The target was DNA primase/polymerase bifunctional N-terminal domain-containing protein.

Target sequence: MKSFPAALAERPRWVRRTAAKRPITTRWQPASSTDPATWTTYEAAKSSSAGAGLGFVLGDGIGCWDLDHCISDGVLAPWAREFIEGFGFPILVEVSQSGEGVHVFVEAPEGPGRVIRDGERCIEFYSTGRYIAVTGNKLKL

Starting nanobody, numbered sequentially along the chain: QLQLVESGGGLVQAGGSMRLSCAASRNIADFAAGWHRQAPGKQRELVAKIEGETTKYADSVKGRFTISRDNTKNTVYLQMNSLKVEDTAVYYCAAQDTETMILYWGQGTQVTVSS

Computed backbone of the complex, before any changes:
């Protein structure tokens, strides 16, 4: 049984998603990360059988760092461990659907996205205009 | 190429106060800066962060600890009041280049709170 922190669960920014990570409503219609009419409550999304899982639409003070290619053979890369233990004050740290990445949810104002790719690090940040296909699979450090 | 050196730690009785300082080897006004702590047998945790004029604190220290900095001295401070035995830890200064997200650490200073 997977649950989400109150900071996420209490916001009406939830969608369902397909296996291909496309956002949909609880009625199997397209959803959009920029159209609030397509979002619902956590409880409604959780109880729905539409699609293959849940998504959370970033905004309203909730952002997410997306650390890509940082888990290999079940081992977290040292750069990602240091990032997660750094300055985030994370709300939730979860393993992505693929099992190779990490989502770090944080409080953040809405602003432009960021992309950092240097050496081994593949890092993106969004705080609006995106949704995250959530897993609830909390990272064990 | 950034060095951080903590000072100010030591032994203090519960209820007392202590101020930690972190001297940076160059200007870090554009960096995020903060303090982490690691108690024996526990994971290191972020305690306080300052970025620009914005500060943020762990719930366990809110209202008791204050982070500040003096950019003319390249120094970050942590004022710790109403100290508890649970605050006993090695305290690490950290700074992060906000453009690269590369994180720099000091060597740590011990704070021991006795009852």
């Amino acid at each position: 049984m997977k649950s989400f922190p109150a900071a996420l669960a209490e916001r009406p920014r939830w969608v369902r998603r397909t296996a291909a990570k496309r956002p949909i409503t609880t009625r199997w219609q397209p959803a959009s990360s920029t159209d609030p009419a397509t979002w619902t409550t956590y409880e409604a999304a959780k109880s729905s059988s539409a699609g293959a899982g849940l998504g959370f639409v970033l905004g309203d003070g909730i952002g997410c760092w997306d650390l890509d290619h940082c888990i290999s053979d079940g081992v977290l890369a040292p750069w990602a461990r240091e990032f997660i233990e750094g300055f985030g004050f994370p709300i939730l740290v979860e393993v992505s659907q693929s099992g190779e990445g990490v989502h770090v949810f944080v409080e953040a104002p809405e602003g432009p996205g960021r992309v950092i790719r240097d050496g081994e690090r593949c890092i993106e940040f969004y705080s609006t205009g995106r949704y995250i296909a959530v897993t609830g699979n909390k990272l064990k450090l | 190429q950034l060095q951080l050196v903590e000072s100010g730690g030591g032994l203090v009785q519960a209820g007392g106060s202590m101020r930690l300082s972190c001297a940076a080897s160059r200007n870090i006004a554009d960096f995020a800066a903060g303090w982490h702590r690691q108690a024996p047998g526990k994971q290191r945790e972020l305690v306080a962060k300052i970025e620009g004029e914005t500060t943020k604190y762990a719930d366990s220290v809110k209202g008791r600890f204050t982070i500040s900095r003096d950019n003319t001295k390249n120094t970050v401070y942590l004022q710790m009041n109403s100290l508890k035995v649970e605050d006993t830890a090695v305290y690490y200064c950290a700074a992060q280049d906000t453009e690269t997200m590369i994180l720099y650490w000091g060597q740590g200073t011990q704070v021991t709170v006795s009852s």

All structures and effects on binding were computed predictions, not measurements.

## Round 1: A94W+M101W

For the A94W+M101W variant, predicted binding deteriorated sharply. In the starting design, the first reference, binder M101 in CDR3 lay against target W65, F83 and I116, while binder A94 had no steady contact. The variant could not be placed reliably, so crowding by either tryptophan remained only a possible cause.

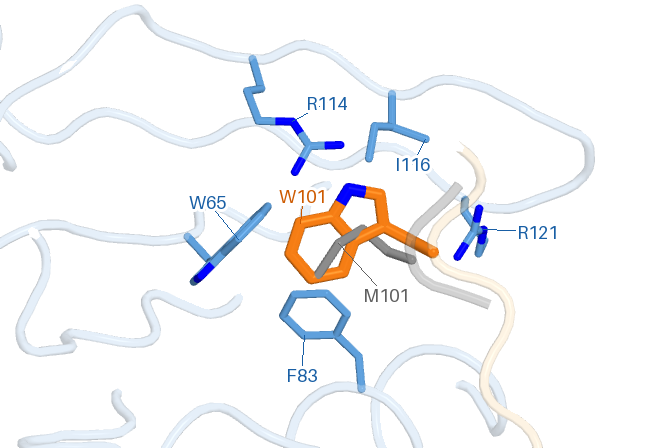
M101W overlaid on the reference pose, with the old side chain gray, the new one orange and target W65, F83, R114, I116 and R121 blue. The close-ups each come from a single predicted structure, whose polar contacts are dashed; some don't hold up in repeat predictions, and the text doesn't count them.

## Round 2: G52D+M101G

The double swap G52D+M101G weakened modelled binding. Binder G52 in CDR2 had no consistent partner, whereas glycine at 101 removed a side chain from the target's hydrophobic patch. That loss was a plausible cause, but no dependable pose supported it.

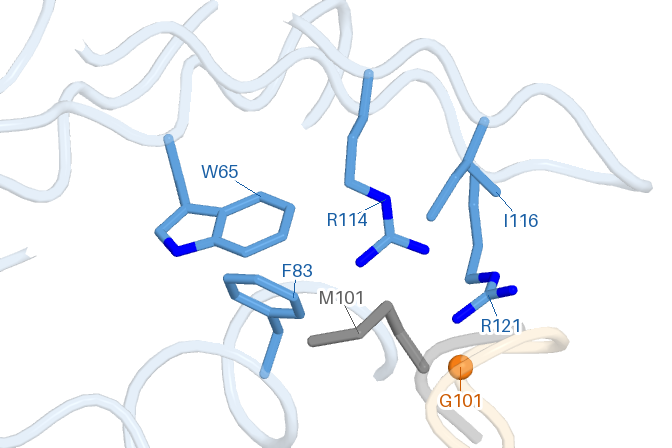
M101G overlaid on the reference pose, with target W65, F83, R114, I116 and R121.

## Round 3: K56Y+E99D

In the complex, K56Y+E99D was predicted to reduce affinity. Binder K56 had touched target F89 and formed a salt bridge with target E107, while binder E99 made a backbone hydrogen bond to target R114. The variant's placement was uncertain, but an uncharged tyrosine could not have kept the salt bridge.

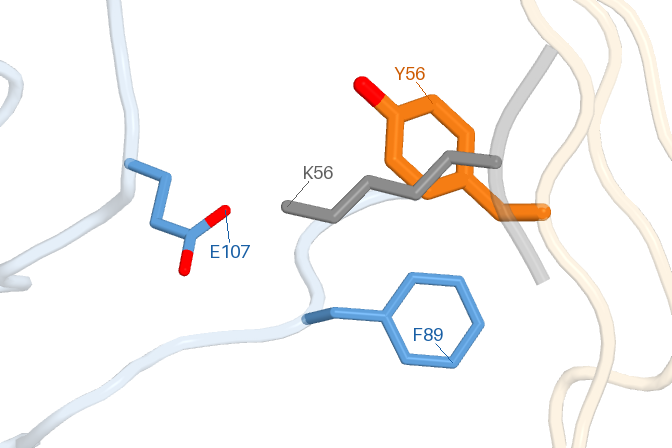
K56Y with target F89 and E107.

## Round 4: A32V+M101G

With A32V+M101G, computed binding fell steeply. Binder A32 in CDR1 had rested on target F87, and M101 again lost its hydrophobic side chain. No reliable pose emerged, and the effects of the two swaps could not be separated.

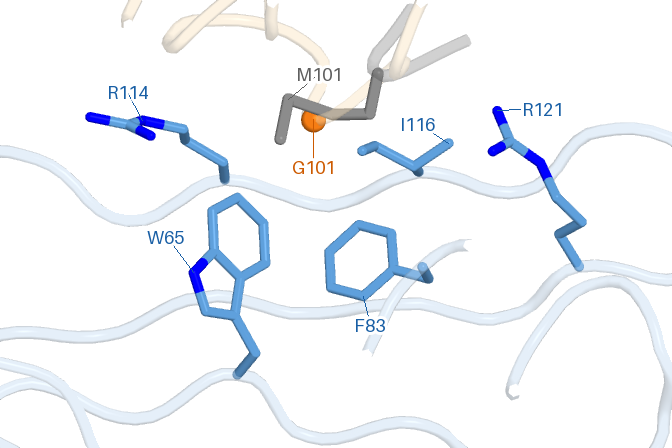
M101G with target W65, F83, R114, I116 and R121.

## Round 5: G34Y+L103F

The aromatic swaps G34Y+L103F greatly weakened predicted binding. Binder G34 had lacked a stable contact, and binder L103 had leaned on target F87. The added rings may have been too bulky, although the variant's position was too uncertain to tell.

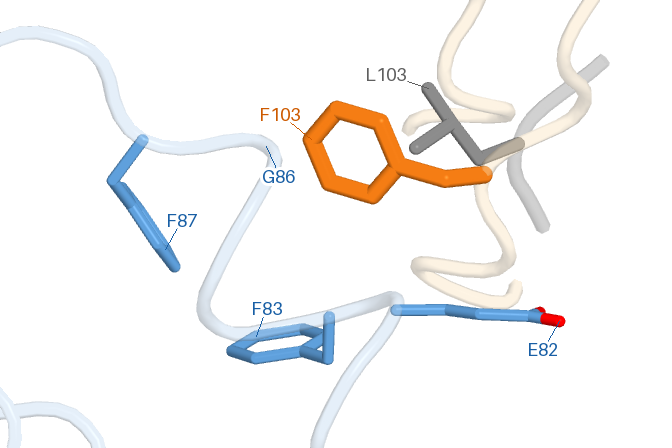
L103F with target E82, F83, G86 and F87.

## Round 6: Q96T+I102R

In the modelled complex, Q96T+I102R was an affinity-enhancing change, and it became the reference. The shorter T96 gave up contact with target F87, but R102 lay against target R121, which isoleucine had only grazed. In the binder framework, R44 gained a salt bridge with target E85, and W105 settled against the same glutamate. These gains probably outweighed the loss, though neither swap could be credited alone.

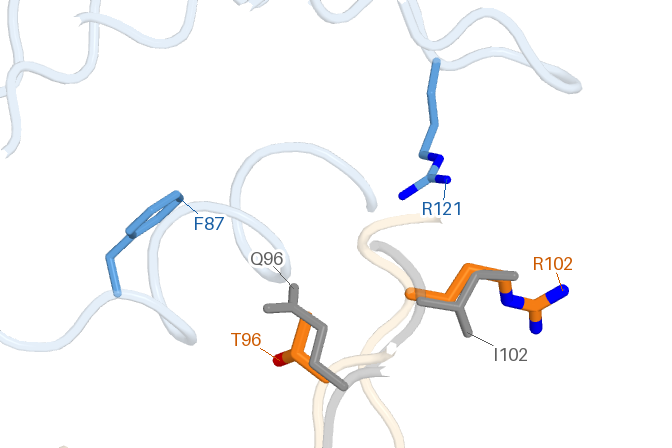
Q96T+I102R with target F87 and R121.

## Round 7: K49N+A58L

For K49N+A58L, predicted binding improved greatly, and both CDR2 swaps were carried into the reference. Binder K49 had only brushed target F87, whereas N49 fitted against target G88 and F89. L58 kept alanine's contact with target F89, and binder T96 gained a hydrogen bond to the backbone of target G86. A compact, neutral amide and a larger hydrophobic side chain plausibly suited this nonpolar loop better.

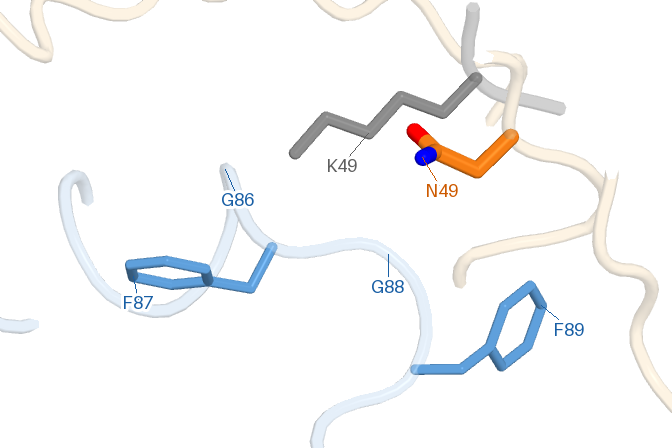
K49N with target G86, F87, G88 and F89.

## Round 8: M101G+R102K

The CDR3 swaps M101G+R102K strongly weakened computed binding. Binder M101 had contacted target W65, F83, F87 and I116 and made a backbone hydrogen bond to target R121; glycine merely grazed F83, I116 and R121. Binder R102 had formed a salt bridge with target D118 while lying against the like-charged R121, but lysine kept only a faint touch on R121.

Hydrogen bonds from binder Q43 to the target L141 backbone and from binder E99 to target R114 also vanished, suggesting a wider loosening.

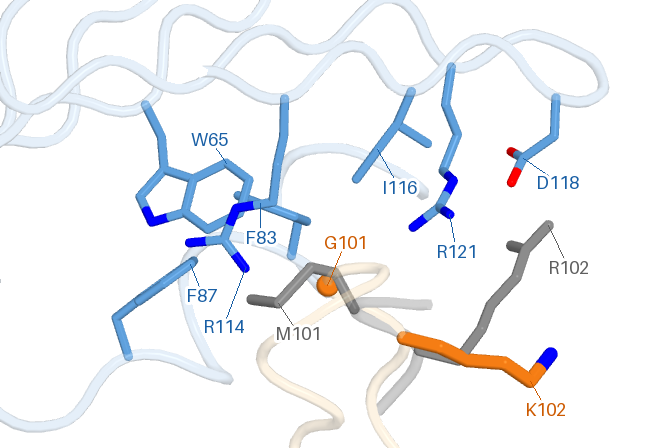
M101G+R102K with target W65, F83, F87, R114, I116, D118 and R121.

## Round 9: K56R+L103Y

For the bound nanobody, K56R+L103Y was predicted to reduce affinity substantially. R56 preserved lysine's contacts with target F89 and E107. Binder L103 had by now lain along target helix residues E82, E85 and G86, and tyrosine exchanged E85 for F83. Binder H36 and W105 gained contact with target G86, but N49 lost target G88 and T96 lost its hydrogen bond. The larger ring may have shifted the binder along the helix.

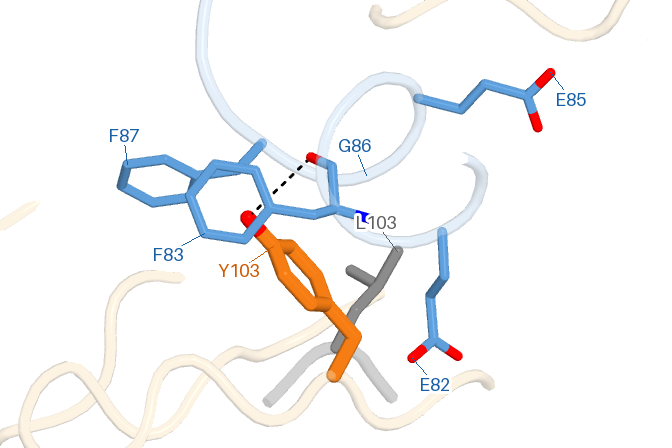
L103Y with target E82, F83, E85, G86 and F87.

## Round 10: L58A+L103F

For L58A+L103F, modelled binding deteriorated. A58 still reached target F89, while F103, like tyrosine, traded target E85 for F83. Binder R44 and W105 both lost target E85, and the T96 hydrogen bond broke again. The repetition suggested that rings fitted poorly at 103, although the smaller side chain at 58 may have contributed.

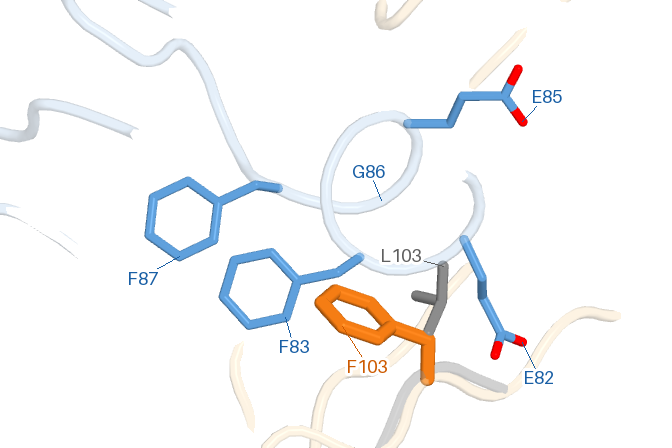
L103F with target E82, F83, E85, G86 and F87.

## Round 11: M101G+R102Y

The adjacent swaps M101G+R102Y severely weakened predicted binding. Glycine again left the hydrophobic patch almost untouched, and Y102 lay against target R121 without the salt bridge to target D118. Binder T96 gained packing against target G86, but Q43 lost its bond to target L141 and W105 left target E85. Every variant lacking M101 had fared worse, pointing to methionine as an anchor.

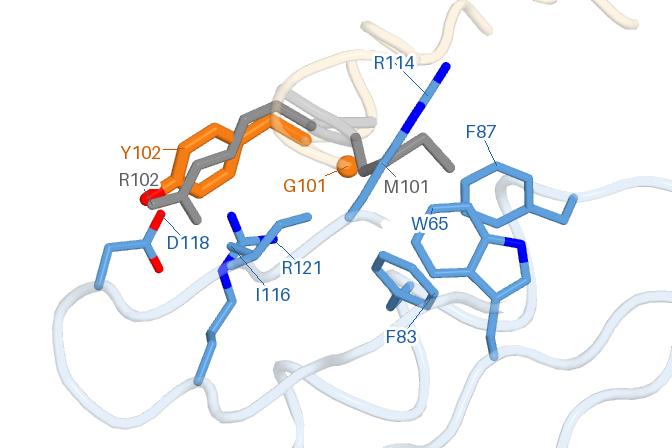
M101G+R102Y with target W65, F83, F87, R114, I116, D118 and R121.

## Round 12: Y57F+R102Y

In the computed complex, Y57F+R102Y was roughly affinity-neutral, and the reference was retained. Either ring at binder position 57 only skimmed target F89. Y102 lost the salt bridge to target D118 and most contact with target R121. Those interactions therefore seemed dispensable, implicating M101G in the preceding round's decline.

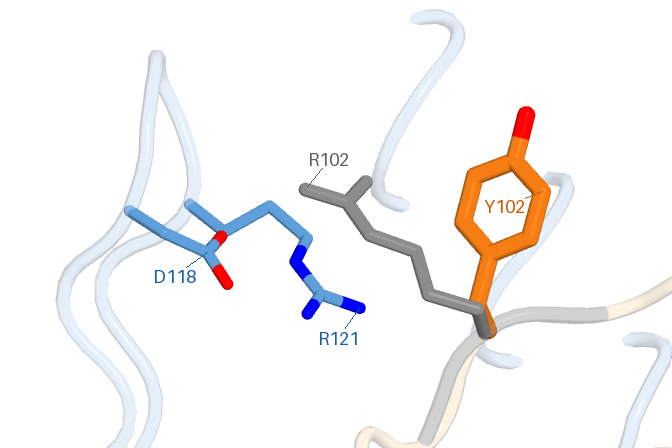
R102Y with target D118 and R121.

## Round 13: K56H+T98E

With K56H+T98E, predicted binding dropped sharply. H56 stayed against target F89 but lost the salt bridge to target E107, as expected of a shorter, mostly neutral side chain. E98 retained the backbone hydrogen bond to target R114. The missing charge pair was the likelier explanation, though the added acid could not be excluded.

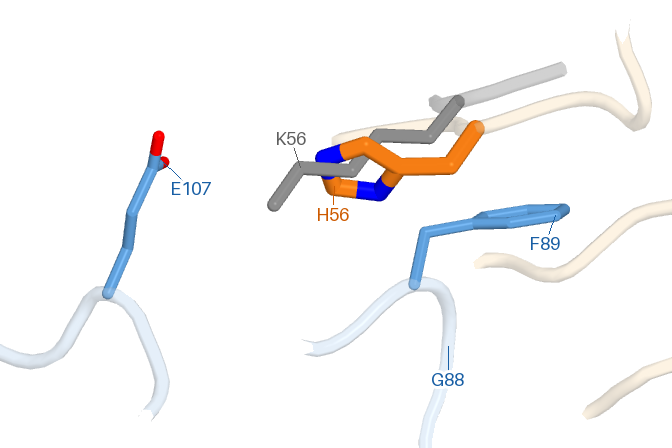
K56H with target G88, F89 and E107.

## Round 14: N49K+R102Y

The paired swaps N49K+R102Y greatly weakened modelled binding. K49 scarcely reached target G88 and no longer met F89, while Y102 only brushed target R121. Binder T96 lost its hydrogen bond, and L103 and W105 both lost target E85. Because R102Y had been tolerated in round 12, the return to lysine was probably responsible.

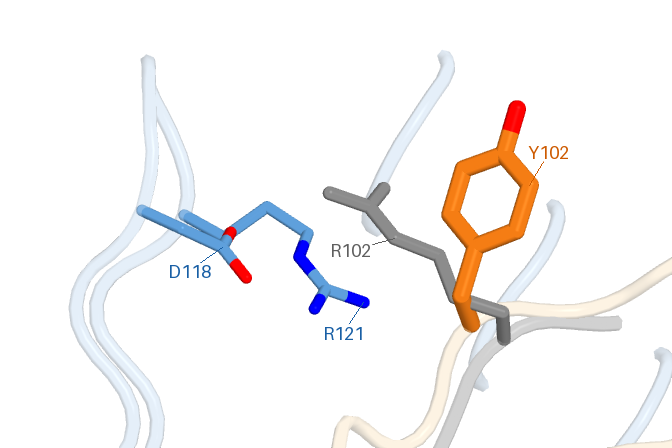
R102Y with target D118 and R121.

## Round 15: Y57W+T100E

In the complex, Y57W+T100E was predicted to lower affinity. W57 remained at the fringe of target F89. E100 kept the backbone hydrogen bond to target R121 but brought a negative charge close to target D118, making repulsion a reasonable explanation.

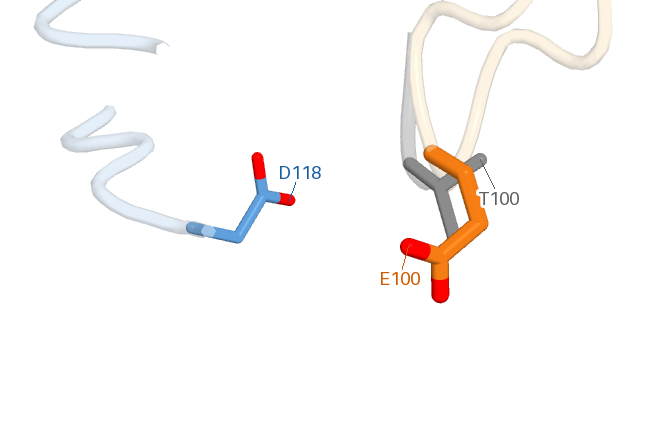
T100E with target D118.

## Final design and target preferences

The best design came from round 7. It carried K49N+A58L+Q96T+I102R and was predicted to bind far better than the start, with a confidently modelled interface.

Final sequence: QLQLVESGGGLVQAGGSMRLSCAASRNIADFAAGWHRQAPGKQRELVANIEGETTKYLDSVKGRFTISRDNTKNTVYLQMNSLKVEDTAVYYCAATDTETMRLYWGQGTQVTVSS

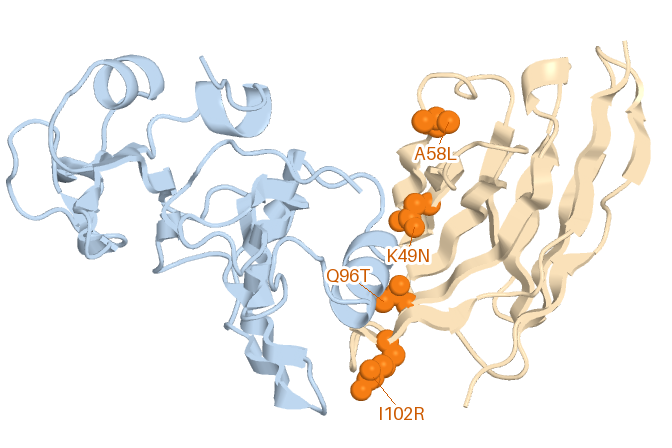
The final complex, with the target pale blue, the binder pale orange and side chains differing from the start as orange spheres.

The predictions favored methionine at binder position 101, covering target W65, F83, F87 and I116, with binder residues 98 to 101 making backbone hydrogen bonds to target R114 and R121. Around target G88 and F89, they favored a compact, neutral asparagine at binder position 49, leucine at 58 and a lysine at 56 able to pair with target E107. Along the target helix, the preferred arrangement had binder L103, R44 and W105 meeting target E85 and binder T96 bonding to the target G86 backbone. Binder position 102 appeared to accept arginine or tyrosine.

Since all swaps came in pairs, these individual preferences remained inferences. On that basis, the binder residues to avoid were glycine and possibly tryptophan at 101, aromatic rings at 103, lysine at 49, uncharged side chains at 56 and an acid at 100, beside target D118.